Nanobody edits against a Plasmodium Fam-a protein

Target, the Fam-a protein from Plasmodium: MQFYNMFLEKIARMYTPNLVMIQQRCKKHPWSREKYFYAIAAKFKISENKTIFVMASANIIDHNRKNKKYFENKIVESANLFQAEIDSEDYIRNGELKKMFVNLSGYIVEKRKNHIYIIYVDSVNGIHILII

Starting nanobody, numbered sequentially along its chain: QVQLVESGGGSVQAGGSLRLSCAASGSLSSFLFVGWYRQAPGKQRELVAAIILLFLPEYADFVKGRFTISRDNAKNTVYLQMNSLKPEDTAVYYCKAVDLFSGSDPDEYSYWGQGTQVTVSS

A model of the two together, with the target as the first chain:
């Protein structure tokens, strides 16, 4: 059995060490179109062993020549007034990827004695847990 | 832009209770993080409790079930119910709120109140 899954995250702009714009790219299946989104993300240190990250999309000007989608964030309403522009890669500008959005999503990263637990939550799909 | 004003501090004896309030001058509904911190003299400010959207409330280990954070979006207010207070809870308590999209100015993404004194005597 072959699982095909690609997930890439990078910092597109840093505002502070705890507040960034991120770009995520994801391709779940070899036959599916690769997807991307931009989001504003914040880091909250809860304890030495526990950090929470949250992210939400706004309408970022990414210069995608083929995608005119409007996004209304239905959870974080202040995102709908946010304005920012980013110089995107050619594969985004040329419309090669499917543009996506996230209303509100987050992770808990918790370091335990023998494992790192990552609990992923989004406003649509609920809670997902990854143990490393 | 948004102002946070704490109230409800004061002096109580050990074992007593206090309810802190943090009133916001604007809507709290778009703040994904609201929380309480405290600072005792000569110590660093430390997290006490927080509400982060998507997640259950978070509490520092020293709380041990004695405090409860809540929010009332209709009143634009965050509360900290403090029970079974101990002398080591003596500190200035600060409210913090974070909006990822606080207008066009990223330096304005988090807001702090002025603090309210809590004093617990034995």

The structures and binding effects described here, however plausible, are computed predictions, not measurements.

1. The Ser30Arg mutant's predicted engagement with the target stays about level with that of the reference, initially the starting nanobody. In CDR1, Ser30 only grazes target Val76, Glu77 and Ser78, whereas arginine makes a backbone-mediated hydrogen bond to Ser78. Binder Leu100 gains packing while Leu54 and Phe101 lose some, so the changes may cancel. The reference stands.

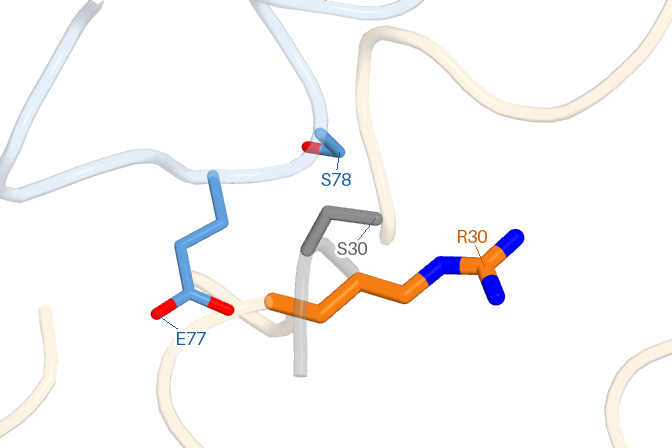
Ser30Arg near target Glu77 and Ser78, with the old side chain gray, the new one orange and target residues blue. The close-ups each come from a single predicted structure, whose polar contacts are dashed; the discussion ignores those that don't recur across predictions.

2. The binding prediction for Phe101Asn is a large loss. In CDR3, Phe101 nestles among target Ile40, Ala56, Ala58, Val76, Ser78, Ala79 and Phe82. With asparagine, no reliable bound arrangement emerges, probably because a small polar amide cannot fill this mostly nonpolar pocket. Phe101 stays.

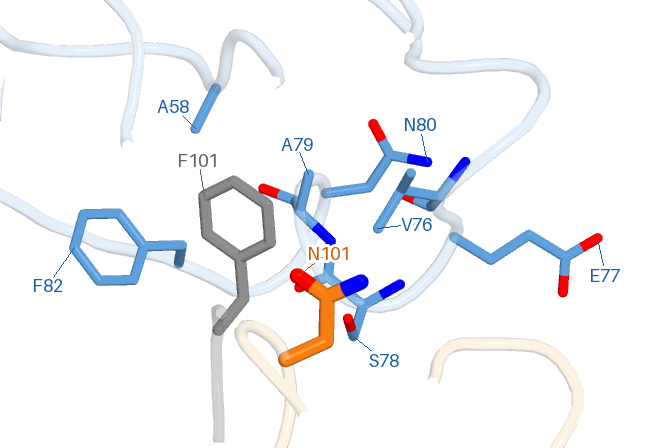
Phe101Asn, laid onto the reference's pose, near target Ala58, Val76, Ala79 and Phe82.

3. In the Leu56Phe mutant, the modelled interaction is strengthened. Leu56 in CDR2 has no lasting contact, but phenylalanine reaches target Ile119, Val121 and Ile127, where its larger ring plausibly buries more hydrophobic surface. Its neighbors adjust: binder Leu53 trades target Leu104 for Tyr107, and binder Phe55 trades Val121 for Ile75. This mutant becomes the reference.

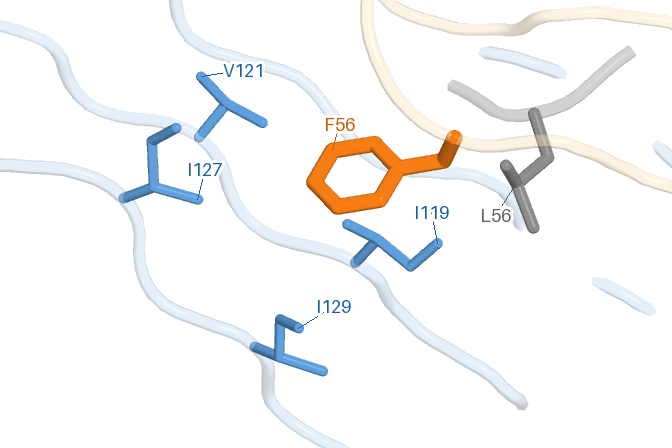
Leu56Phe with target Ile119, Val121, Ile127 and Ile129.

4. With Ile52Phe, engagement is expected to fade sharply. This CDR2 isoleucine rests against the target's own Ile52 and Ile108; phenylalanine keeps both and adds Ile119. However, binder Leu53 and Phe55 lose contacts, and binder Ser29 loses its backbone hydrogen bond with target Glu77. The ring may be too bulky here, shifting the surrounding loops. The edit is dropped.

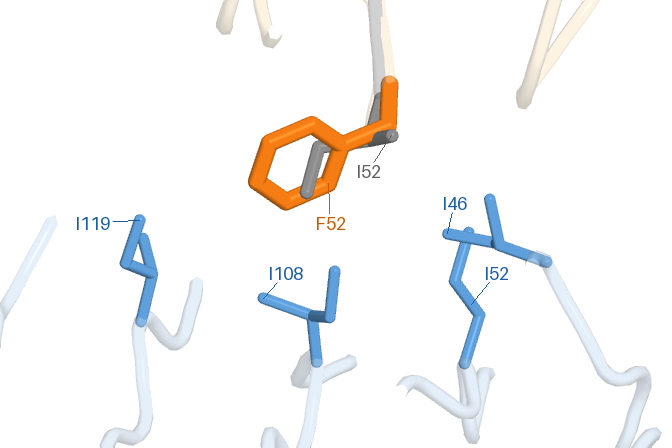
Ile52Phe with target Ile46, Ile52, Ile108 and Ile119.

5. For Ser30Arg, now added to Leu56Phe, the computed result is a large loss. In this reference, Ser30 lies against target Ser78 and hydrogen-bonds to its backbone. Arginine scarcely reaches that residue, and binder Ser27 and Ser29 lose their hydrogen bonds with target Glu77. An edit that was harmless earlier probably costs more because the serine now has a close contact to lose. Ser30 stays.

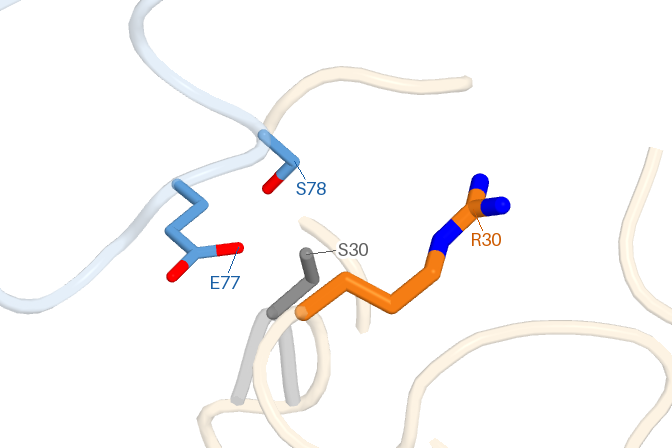
Ser30Arg in the Leu56Phe background, beside target Glu77 and Ser78.

6. In the Phe33Tyr mutant, the predicted interaction is weakened. Either ring at this CDR1 position sits against target Phe44, Ile46 and Ile52. Elsewhere, binder Phe56 gains target Ile129 and binder Leu53 loses Tyr107. These contacts do not clearly explain the loss, though a hydroxyl may be costly to bury among nonpolar side chains. The reference is unchanged.

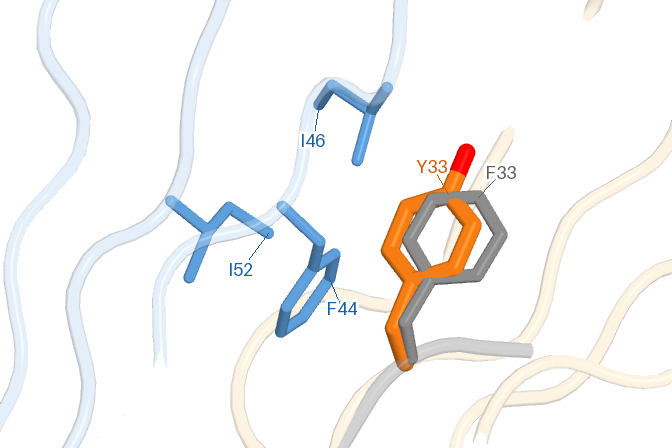
Phe33Tyr with target Phe44, Ile46 and Ile52.

7. The Phe101Gly mutant's predicted engagement falls steeply. Glycine removes the ring that lies among target Ile40, Ala56, Val76, Ser78, Ala79 and Phe82, and the model cannot place the nanobody with confidence. An empty pocket and a more flexible CDR3 could both contribute. The edit is discarded.

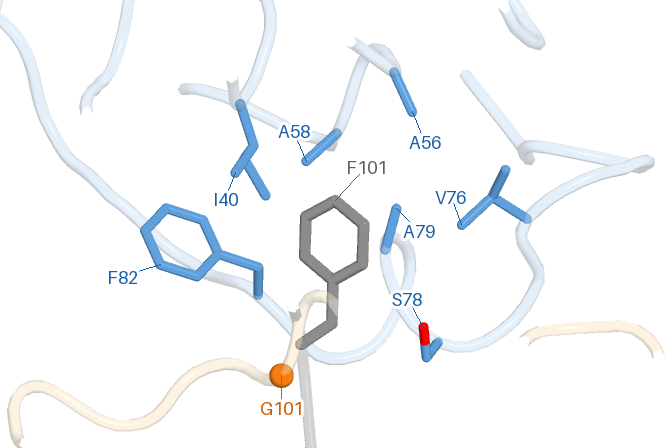
Phe101Gly with target Ile40, Ala56, Val76, Ala79 and Phe82.

8. The binding prediction for Tyr59Trp is essentially no change. Tyr59 in CDR2 only brushes target Lys50, while tryptophan shows a backbone-mediated hydrogen bond to it. The larger ring finds nothing to pack against, which may be why it brings no benefit. The reference keeps Tyr59.

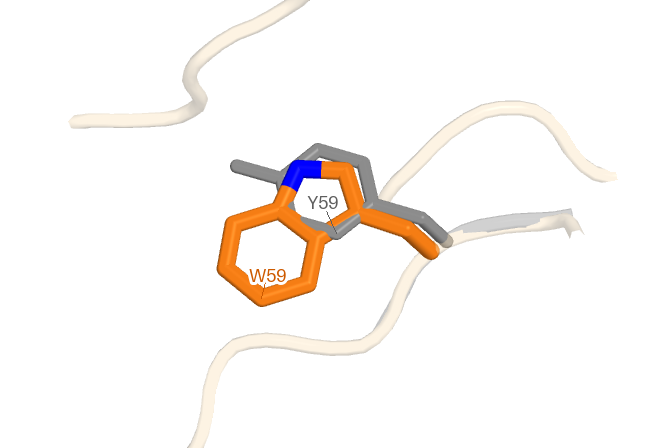
Tyr59Trp, with no target residue near enough to draw.

9. In the Phe101His mutant, the modelled interaction is greatly weakened. Histidine offers a ring to the pocket around target Ile40, Val76 and Phe82, yet again no dependable complex is predicted. It is smaller and more polar than phenylalanine, so with asparagine and glycine it suggests a need for nonpolar bulk. Phe101 is retained.

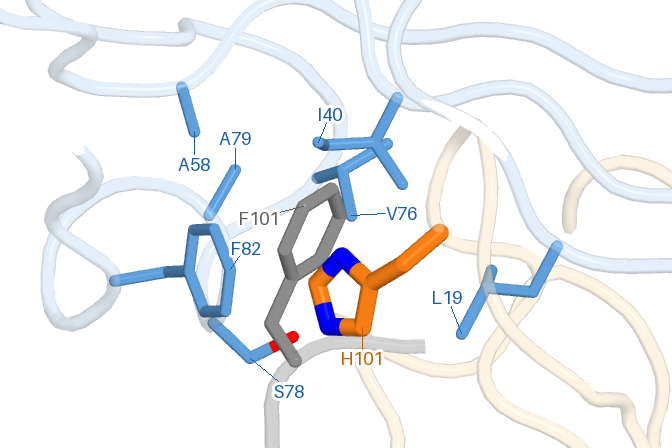
Phe101His, laid onto the reference's pose, near target Ile40, Val76, Ala79 and Phe82.

10. With Pro106Val, engagement is expected to remain steady. Pro106 in CDR3 skims target Tyr15 and Leu19, whereas valine settles against Tyr15. Exchanging these small nonpolar residues presumably buries too little extra surface to matter. The edit is not carried forward.

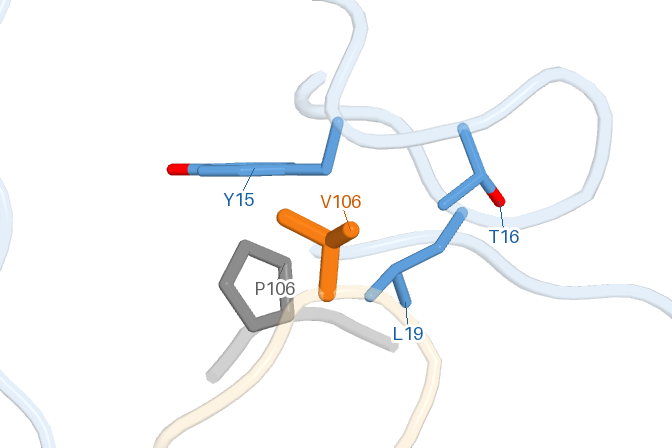
Pro106Val with target Tyr15, Thr16 and Leu19.

11. The computed result for Ser29Trp is a loss. Ser29 in CDR1 leans on target Glu77, and their backbones share a hydrogen bond. Tryptophan holds no stable contact, and binder Ser27 and Ser30 also lose their hydrogen bonds to the target, although binder Leu100 gains target Val54. The broad, rigid ring may unseat this stretch of loop. Ser29 stays.

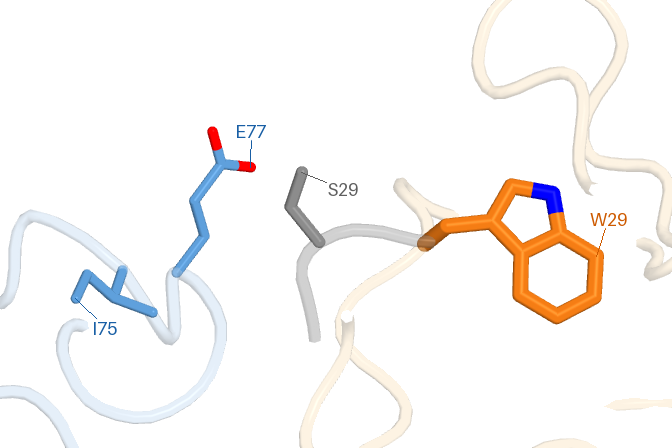
Ser29Trp near target Ile75 and Glu77.

12. In the Phe33Asp mutant, the predicted interaction is severely weakened. The ring against target Phe44, Ile46 and Ile52 gives way to a short, charged side chain, and no trustworthy bound structure results. Like tyrosine, aspartate brings polarity to an oily patch, but it also gives up the ring, which may explain the larger loss. The edit is dropped.

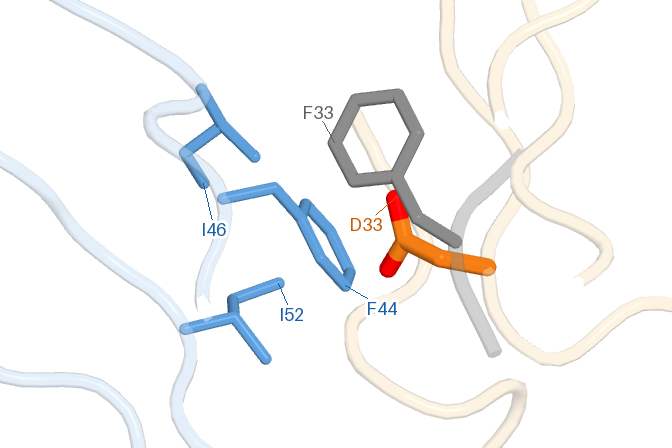
Phe33Asp, laid onto the reference's pose, near target Phe44, Ile46 and Ile52.

13. The Leu32Ile mutant's predicted engagement intensifies. In CDR1, leucine touches target Val54 and Val76; isoleucine keeps Val54 and exchanges Val76 for Phe44. Binder Ser29 stops packing against target Glu77 but keeps their backbone bond. The two side chains are the same size, so branching nearer the backbone probably fits the target's strands better. This mutant becomes the reference.

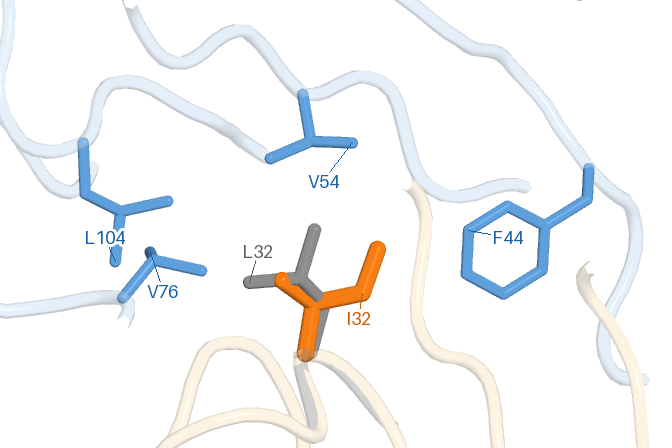
Leu32Ile with target Phe44, Val54, Val76 and Leu104.

14. The binding prediction for Ser29Asn is no appreciable change. Asparagine preserves serine's backbone bond with target Glu77 and adds both packing and a further hydrogen bond to that residue. These may count for little because the polar groups could bond to water instead. The reference stands.

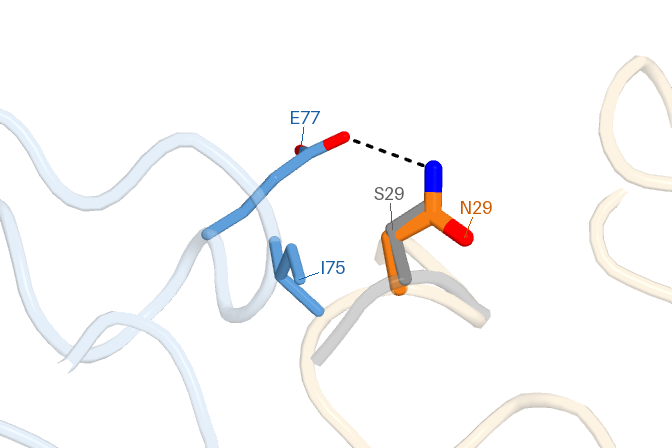
Ser29Asn near target Ile75 and Glu77.

15. In the Ser29Arg mutant, the modelled interaction is preserved. Arginine keeps the backbone bond, lies against target Glu77 and forms a salt bridge with it, while binder Phe56 picks up target Ile127. Long but flexible, arginine seems to fit where tryptophan, tried before Leu32Ile, does not. Across these edits, keeping the backbone bond appears to matter more than adding side-chain contacts. Ser29 is retained.

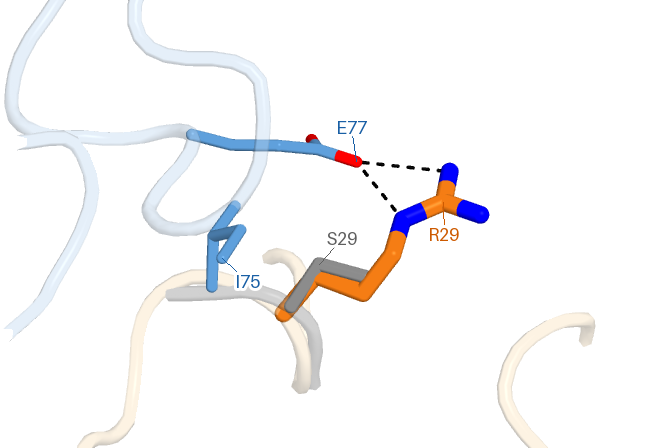
Ser29Arg near target Ile75 and Glu77.

The best design carries Leu56Phe and Leu32Ile, and is predicted to bind far better than the starting nanobody, with a confidently modelled interface.

Its sequence: QVQLVESGGGSVQAGGSLRLSCAASGSLSSFIFVGWYRQAPGKQRELVAAIILLFFPEYADFVKGRFTISRDNAKNTVYLQMNSLKPEDTAVYYCKAVDLFSGSDPDEYSYWGQGTQVTVSS

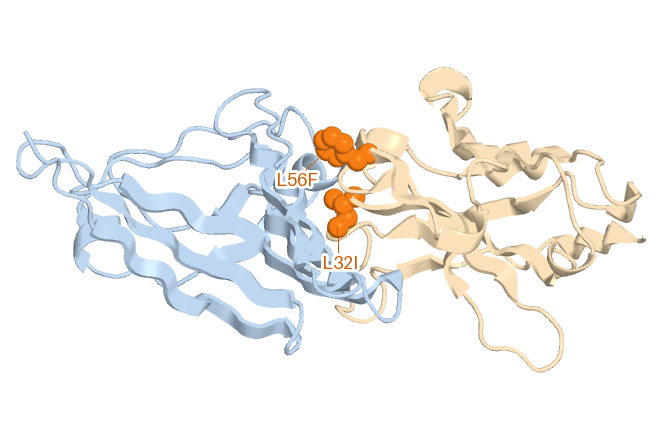
The final complex, with the target pale blue, the binder pale orange and the side chains that differ from the start as orange spheres.

The predictions favor a binder that covers this target's nonpolar surfaces with closely fitting hydrophobic side chains. Phenylalanine is preferred at binder position 101, in the pocket around target Ile40, Val76 and Phe82; at 33, against target Phe44 and Ile46; and at 56, reaching target Val121. Isoleucine suits binder position 32, against target Phe44 and Val54, and position 52, against target Ile52 and Ile108.

They also favor keeping the hydrogen bonds from binder Ser27, Ser29 and Ser30 to target Glu77 and Ser78. Position 29 accepts serine, asparagine or arginine, and positions 59 and 106 tolerate the edits tried without gain. The salt bridge from binder Glu58 to target Lys50 and the hydrogen bond from binder Asp99 to target Ser78 appear in both the starting and final models, but no edit tests them.

The predictions argue against small or polar residues at binder position 101, a hydroxyl or negative charge at 33, phenylalanine at 52, tryptophan at 29, and arginine at 30 once the serine there bonds to target Ser78.